Client: The target is a lipoprotein from Sinomonas atrocyanea, possibly a single domain of it: MLVPALLTAAALGLSGCSAQLSTKDSCAQYQSIEKNVSTLGGTPSSSQVSGVASQMGTLAQKASDDVKKDIAAIAEGLEGYANGDQSALSTSKVSGAVSHLHTVCSAG

The starting nanobody, numbered sequentially along its chain, is: QVQLVESGGGLVQAGGSLRLSCAASGSISNILLMGWYRQAPGKERELVAAINSDGKTNYADSVKGRFTISRDNAKNTVYLQMNSLKPEDTAVYYCNFLTLSLSSGDGLITDYWGKGTPVTVSS

In silico complex, binder last:
């Protein structure tokens, strides 16, 4: 028996619904990227920062709506910095995103 | 707990020079950007100079040609050589380090600020 109410599963392709991470899993993957950052050394190169930006961008595409925009803003700031824009990580957009992610993902 | 400690400020006559330095007092890693900001009484804090992890520099127009920023990555220290000082350079100078995260409680991107060192340029 089933539930057609789940329904719209069809329209959903289904693929959209099953592809998006929960907020909890989005935070876990974000925190995994944070952990990997500790392996960059004392003075990360522009290419290493760009690699972190790529990981964040990939996560942003599948992250829950609660954190998706924050992760994307961080990815954009990291890539801007890696491309030579020294102000890219010092914007209110990036600092707000980092703060909001910290709040959401620490709530546990 | 990381604290940034500035030194080298003080009173100097117009035309003179000062060299500021700033170092972290704790374990710190992954420093992307080191910078100097200044705030004169009644004014907003403004960027003076910044230097990124690749050594590329950025200066406020008002200090270009007179100030030089440099960093020593092995010592996690930033310097500001200030030449041809003018009374308009009078301010409290703050260092700022922008990092990719340390552990727990910090976000991925974290700012550290010094307490400031006053610079007074007399005519």
């Amino acid at each position: 028996m089933l539930v057609p109410a789940l329904l719209t599963a069809a329209a959903l392709g289904l693929s959209g619904c099953s592809a998006q991470l929960s907020t909890k899993d989005s935070c876990a993957q974000y925190q995994s990227i944070e952990k990997n950052v500790s392996t960059l050394g004392g003075t990360p190169s522009s290419s290493q920062v760009s690699g972190v930006a790529s990981q964040m961008g990939t996560l942003a595409q599948k992250a829950s709506d609660d954190v998706k925009k924050d992760i994307a803003a961080i990815a954009e700031g990291l890539e801007g910095y890696a491309n030579g824009d020294q102000s890219a990580l010092s914007t209110s957009k990036v600092s707000g995103a980092v703060s909001h992610l910290h709040t959401v993902c620490s709530a546990g | 707990q990381v604290q940034l400690v500035e030194s080298g400020g003080g009173l100097v006559q117009a035309g003179g020079s000062l060299r500021l330095s700033c170092a972290a007092s704790g374990s710190i890693s992954n420093i992307l950007l080191m910078g100097w900001y200044r705030q004169a009484p009644g004014k907003e804090r403004e960027l003076v100079a910044a230097i990124n992890s690749d050594g590329k520099t950025n200066y406020a127009d008002s200090v270009k040609g007179r100030f030089t920023i440099s960093r020593d990555n092995a010592k996690n220290t930033v310097y500001l050589q200030m030449n041809s000082l003018k009374p308009e350079d009078t301010a409290v100078y703050y260092c700022n380090f922008l990092t990719l995260s340390l552990s727990s409680g910090d976000g991925l991107i974290t700012d550290y600020w010094g307490k400031g060192t006053p610079v007074t340029v007399s005519s």

Consultant: All structures and binding effects here are computed predictions, and none comes from a measurement.

Client: What does Gly105Ile do in the nanobody's CDR3?

Consultant: It is predicted to be harmless, with no real gain. Glycine only grazes the target's His102, and isoleucine does the same, so the added bulk seems to find little to grip. The starting design remains the template.

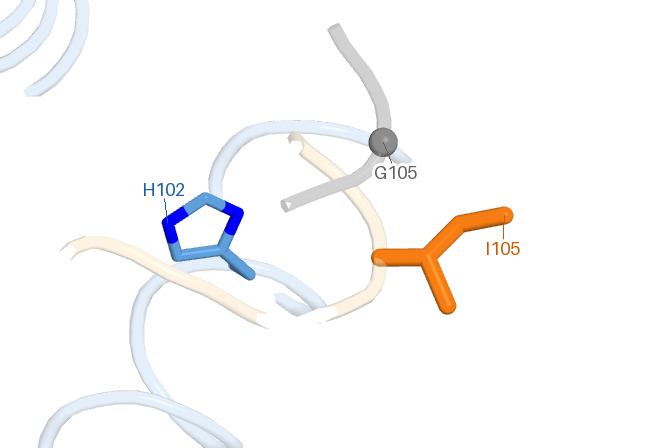
Gly105Ile beside the target's His102, with the old side chain gray, the new one orange and target residues blue. Throughout, dashed lines are the polar contacts of just the one model drawn; the text follows the consensus of the predictions, so the two can differ.

Client: What about Ser53Gly and Asp54Ser in CDR2, with Asp106Asn and Leu108Ala in CDR3?

Consultant: That combination is predicted to be very harmful, and the variant has no reliable placement on the target. In the template, Ser53 hydrogen-bonds to the target's Tyr81 and Pro44 backbone, Asp54 bonds to its Ser46, and Leu108 rests against its Glu34. Asp106 has no steady contact. Three contacting side chains shrink at once, so no single swap can be blamed.

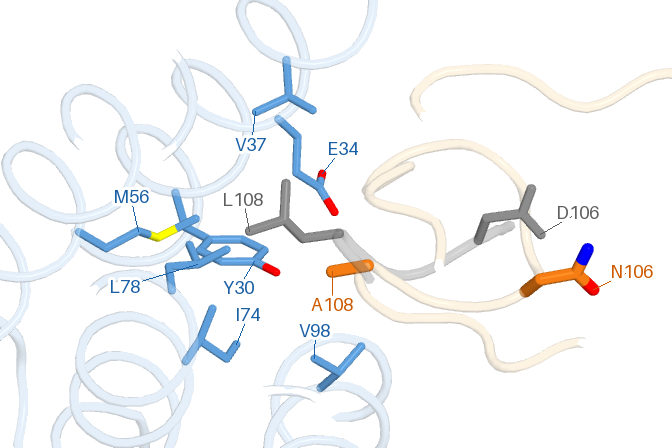
Leu108Ala and Asp106Asn, with target residues including Tyr30, Glu34, Val37 and Met56.

Client: And Asp54Asn alone?

Consultant: Small as it is, this swap is predicted to be very harmful. Asp54 packs and hydrogen-bonds against the target's Ser46, whereas the asparagine variant finds no convincing pose. The two side chains are similar in size, which suggests that the carboxylate matters, perhaps as a stronger hydrogen-bond acceptor.

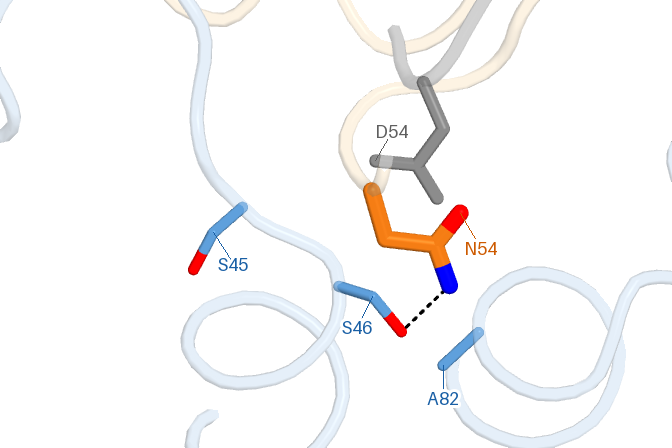
Asp54Asn near the target's Ser45, Ser46 and Ala82.

Client: How does Ser53Thr fare?

Consultant: It is predicted to be harmful. Threonine keeps the bond to the target's Pro44 backbone and packs against its Thr43 and Pro44, but serine's side-chain and backbone bonds to the target's Tyr81 disappear. The extra methyl probably disturbs a closely fitted polar site.

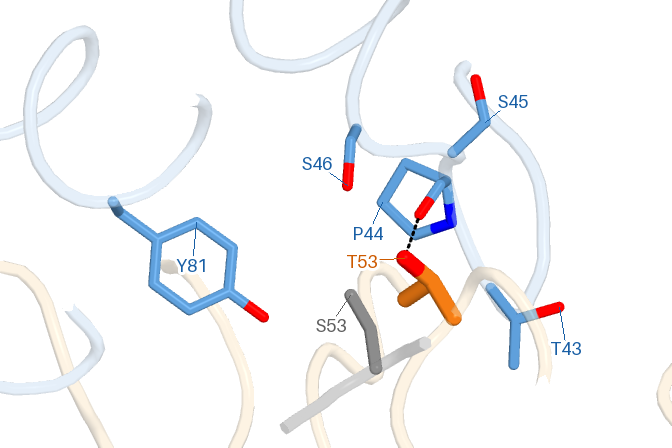
Ser53Thr among the target's Thr43, Pro44, Ser46 and Tyr81.

Client: What happens with Ile31Asp in CDR1?

Consultant: The swap is predicted to be very harmful, leaving no dependable pose. Ile31 meets the target's Gly42 through a backbone-to-backbone hydrogen bond, which aspartate could also make in principle. The contacts therefore don't explain it, though the hydrophobic side chain may support the shape of CDR1.

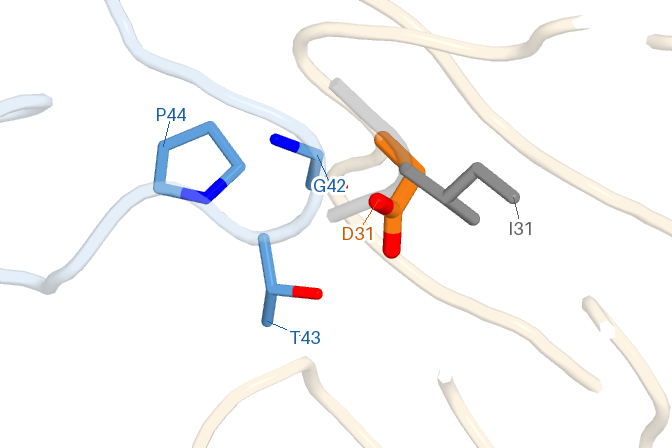
Ile31Asp, laid onto the earlier design's pose, near the target's Gly42, Thr43 and Pro44.

Client: And Leu102Gly in CDR3?

Consultant: This one is predicted to be helpful, and the variant becomes the template. Leucine has no steady target contact, while glycine brushes the target's Glu34 and Val37. Elsewhere, Ile31 loses its bond to the target's Gly42. Those changes hardly account for a gain, but a smaller, more flexible residue may let CDR3 settle more easily.

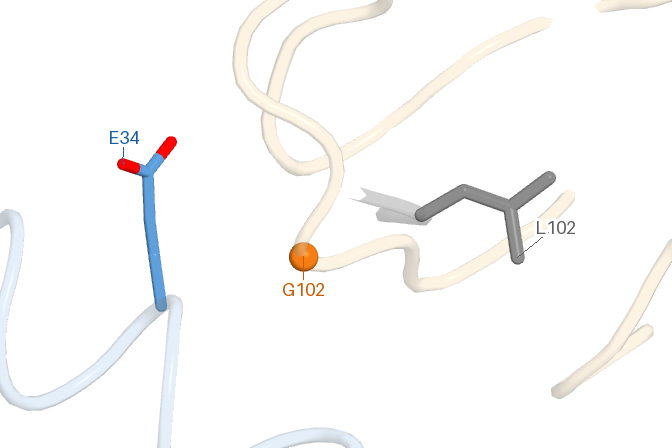
Leu102Gly near the target's Glu34.

Client: What does Asn52Asp do in CDR2?

Consultant: It is predicted to be helpful, so it joins Gly102 in the template. Both residues lie against the target's Tyr81 and Gln86, so no new contact explains the gain. A carboxylate might suit those polar neighbours better, or steady CDR2 itself.

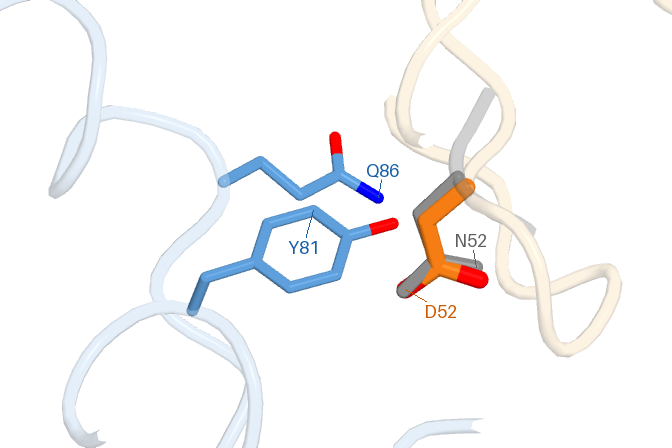
Asn52Asp against the target's Tyr81 and Gln86.

Client: Suppose Met34Glu in CDR1 comes with Asp52Asn, Gly105Ile and Asp106Glu?

Consultant: Together they are predicted to be very harmful. Contacts at the swapped positions hardly change, but the nanobody's framework residue Asn73 comes off the target's Thr43. Asp52Asn undoes an earlier gain, and position 34 usually faces a nanobody's core, where charge is costly. Either could contribute.

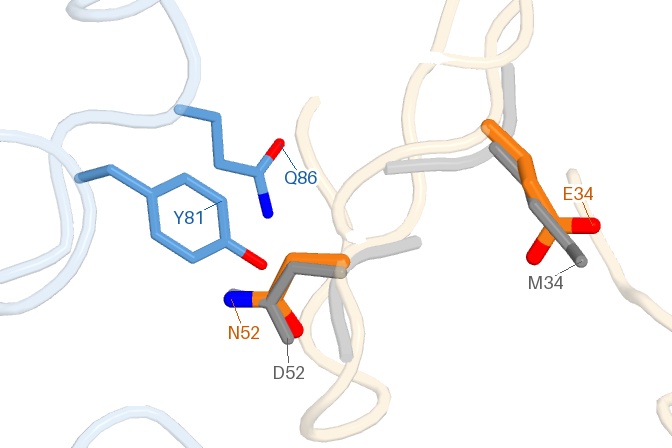
Asp52Asn and Met34Glu, with the target's Tyr81 and Gln86.

Client: What about Leu32Met in CDR1, plus Gly102Arg, Ser103Phe and Gly105Asn in CDR3?

Consultant: This set is predicted to be very harmful, with no trustworthy pose. The template's Leu32 packs against the target's Pro44 and Tyr81, and its backbone bonds to that tyrosine. Methionine may fit there less well, or CDR3 may suffer from gaining bulk and losing glycines. The variant cannot separate these possibilities.

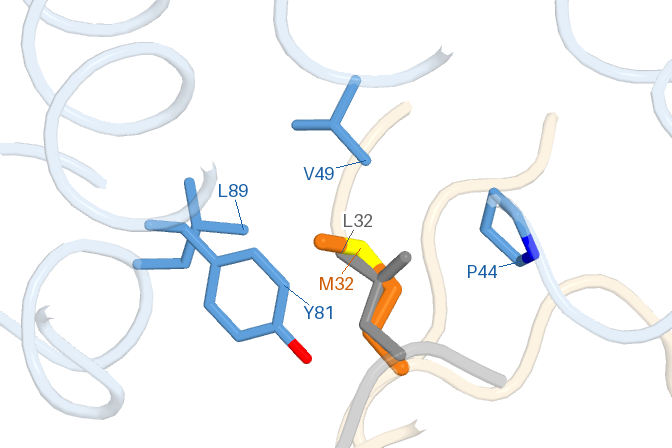
Leu32Met among the target's Pro44, Val49, Tyr81 and Leu89.

Client: And Gly105Leu by itself?

Consultant: On this template it is predicted to be harmful. Like glycine, leucine only skims the target's His102, and the nanobody's Lys56 even gains a bond to the target's Gly84 backbone. The contacts leave the decline unexplained.

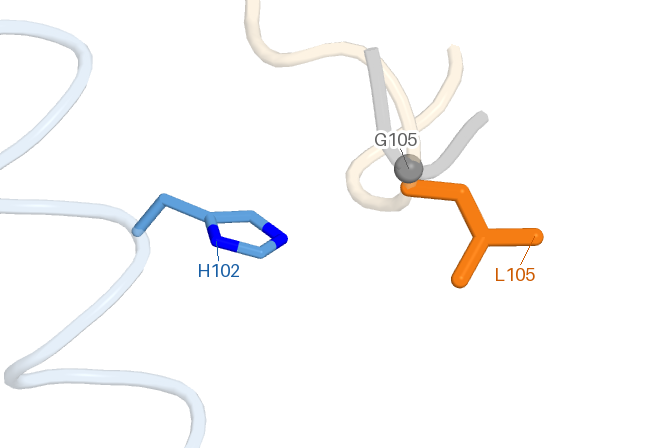
Gly105Leu beside the target's His102.

Client: How about Asp106Glu alone?

Consultant: That swap is predicted to be harmless, and the template stays as it is. Neither residue makes steady contact with the target, so a longer side chain with the same charge plausibly changes little.

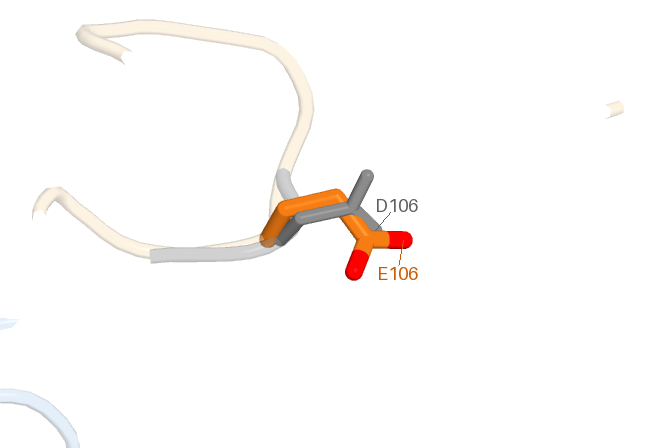
Asp106Glu, with no target residue close enough to be drawn.

Client: What comes of Met34Gln?

Consultant: It is predicted to be harmful. Neither side chain holds a contact with the target, yet Asn73 again leaves the target's Thr43, as in the variant containing Met34Glu. This suggests an indirect role, with methionine supporting the binding loops in a way polar replacements do not.

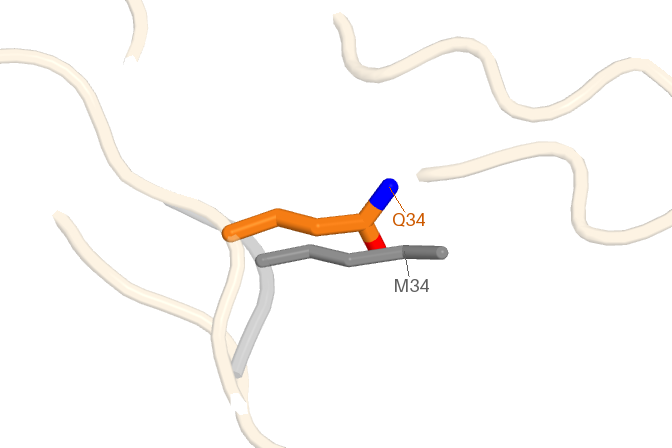
Met34Gln, with no target residue within drawing range.

Client: What if Ala50Asn, Asp54His and Lys56Leu in CDR2 accompany Ser103Lys in CDR3?

Consultant: The group is predicted to be harmful. His54 loses aspartate's bonds to the target's Ser46, and Asn73 slips off its Thr43. Leu56 keeps the backbone bond to the target's Gln86 and adds packing, while Asn50 and Lys103 make only glancing contact. Leu108 gains contacts with the target's Tyr30, Glu34 and Met56, evidently without compensating. Losing Asp54 is a plausible cause, given Asp54Asn, but it is not isolated here.

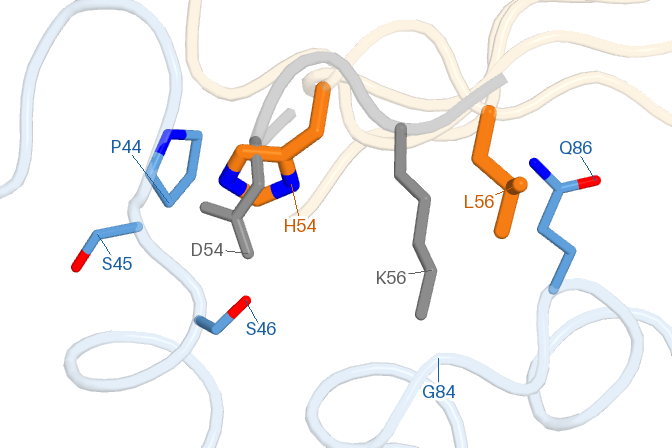
Asp54His and Lys56Leu near the target's Pro44, Ser46, Gly84 and Gln86.

Client: And Leu33Pro in CDR1, with Asp52Asn, Gly102Leu and Asp111Ser?

Consultant: These are predicted to be very harmful, and no credible pose emerges. Leu33 normally packs against the target's Gln86, and proline could distort the backbone there. Both earlier gains are also reversed, so the blame cannot be assigned. Asp111, in CDR3, has no steady contact to lose.

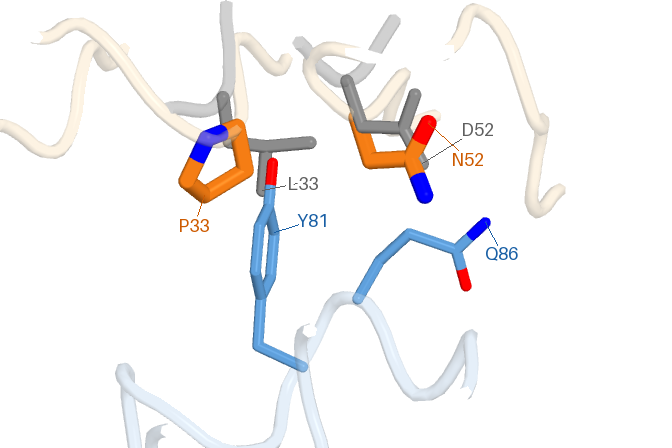
Asp52Asn and Leu33Pro beside the target's Tyr81 and Gln86.

Client: How do Leu32Asn, Leu33Phe, Ser53Asn and Ile109Met fare together?

Consultant: They are predicted to be very harmful, again without a settled pose. All four replace contacting residues. In the template, Leu32 and Ser53 engage the target's Pro44 and Tyr81, Leu33 meets its Gln86, and Ile109 in CDR3 packs against its Leu89 and Val98. Making a hydrophobic contact polar while enlarging Ser53 could be costly, though neither effect is isolated.

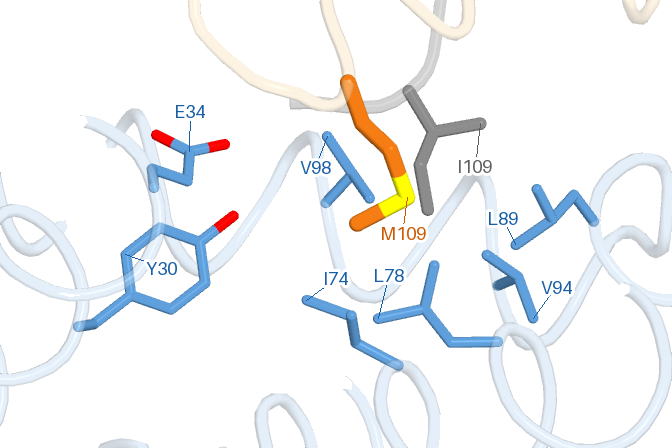
Ile109Met among target residues including Leu78, Leu89, Val94 and Val98.

Client: What does Asn30Tyr do in CDR1?

Consultant: The swap is predicted to be very harmful. Asparagine bonds to the backbone of the target's Val37 and Gly42. Tyrosine bonds to the target's Ser38 backbone instead and spreads over its Gly41, Gly42 and Pro44. Meanwhile, Asp54 loses its bond to the target's Ser46 backbone, and Asn73 leaves the target's Thr43. The ring seems to win local packing by shifting the wider interface.

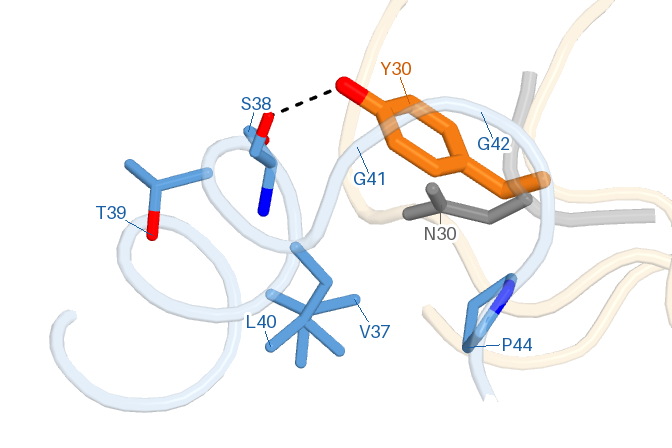
Asn30Tyr along the target's Val37, Ser38, Gly41, Gly42 and Pro44.

Client: And Gly105Asp?

Consultant: It is predicted to be harmless but no improvement, so the template keeps glycine. The faint contact with the target's His102 disappears, which suggests that it contributes little in this template.

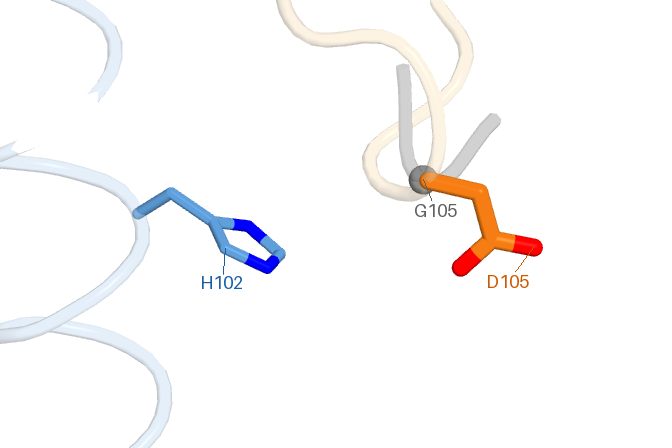
Gly105Asp near the target's His102.

Client: What about Asp52Asn with Leu98Gln, Gly102Leu and Asp111Ser in CDR3?

Consultant: This combination is predicted to be very harmful. Leu102 now packs against the target's Ile33, Glu34, Val37 and Met56, and Leu108 reaches its Ile74, Leu78 and Leu89. However, Gln98 gives up leucine's packing on the target's Leu89, Asn52 makes only light contact, and Ser53 and Lys56 lose their bonds to the target's Tyr81 and Gln86, respectively. Extra CDR3 packing apparently cannot make up for a loosened CDR2.

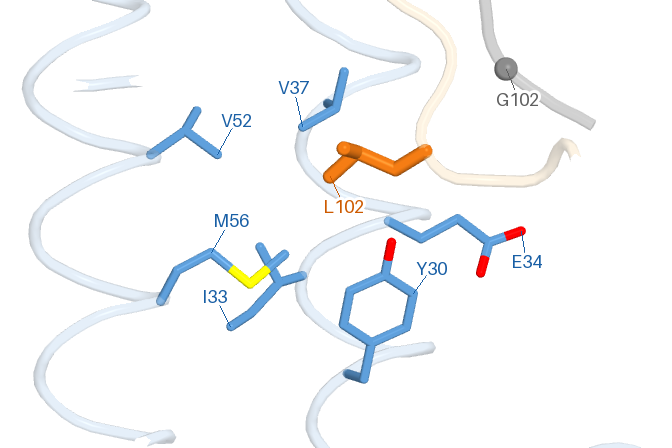
Gly102Leu, with the old binder laid onto the new pose, near the target's Tyr30, Ile33, Glu34, Val37 and Met56.

Client: How do Leu98Ile, Gly105Leu, Asp106Glu and Thr110Val do, all in CDR3?

Consultant: Together they are predicted to be helpful, and all four enter the template. Ile98 keeps the packing on the target's Leu89. Leu105 gains a backbone bond to the target's His102, Glu106 lightly touches its Val98 and His102, and position 110 still has no steady contact. Leu108 adds a backbone bond to the target's Tyr30 and packs on its Met56, while Ile109 trades the target's Leu89 for Leu78. The loop appears to reseat, but no single swap earns the credit: on their own, Gly105Leu is predicted to be harmful and Asp106Glu harmless.

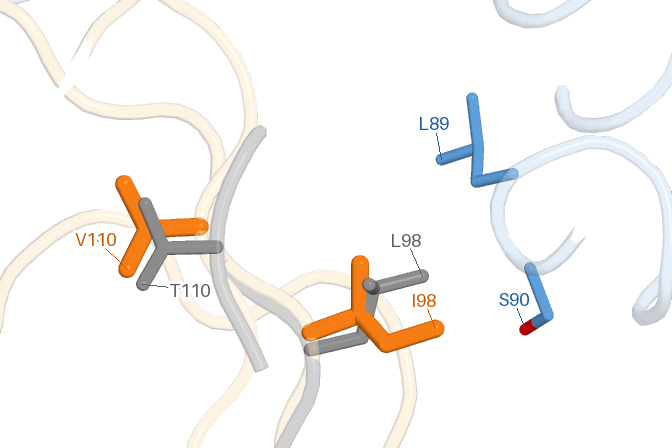
Leu98Ile and Thr110Val, with the target's Leu89 and Ser90.

Client: Which design is best overall?

Consultant: That variant, which carries Asn52Asp, Leu98Ile, Leu102Gly, Gly105Leu, Asp106Glu and Thr110Val. It is predicted to be far better than the start, with a confidently modelled interface: QVQLVESGGGLVQAGGSLRLSCAASGSISNILLMGWYRQAPGKERELVAAIDSDGKTNYADSVKGRFTISRDNAKNTVYLQMNSLKPEDTAVYYCNFITLSGSSLEGLIVDYWGKGTPVTVSS

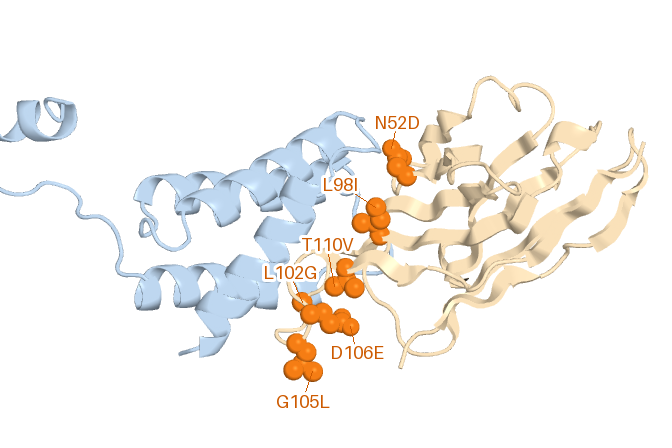
The whole final complex, with the target pale blue, the binder pale orange and side chains that differ from the start as orange spheres.

Client: So what does this target want from a binder?

Consultant: The predictions favor compact polar side chains along the target's loop around Gly42 and Pro44 and the neighbouring helices. The nanobody's Asn30 bonds to the target's backbone, Ser53 to its Pro44 and Tyr81, and Asp54 to its Ser46. In the final model, Asp52 also bonds to the target's Gln86, as does the Lys56 backbone, and Asn73 bonds to the target's Thr43.

They also favor aliphatic packing beside those bonds. Leu32 and Leu33 meet the target's Tyr81, Ile98 its Leu89, and Leu100 its Val37. Leu108 covers the target's Tyr30, Glu34, Val37 and Met56, and Ile109 its Leu78 and Val98. Glycine is preferred to leucine at nanobody position 102, while the value of Leu105 seems to depend on the surrounding swaps.

The predictions argue against enlarging Asn30 or Ser53, removing the charge from Asp52 or Asp54, and making Ile31 or Met34 polar. They do not reward extra packing that comes at the expense of CDR2's hydrogen bonds.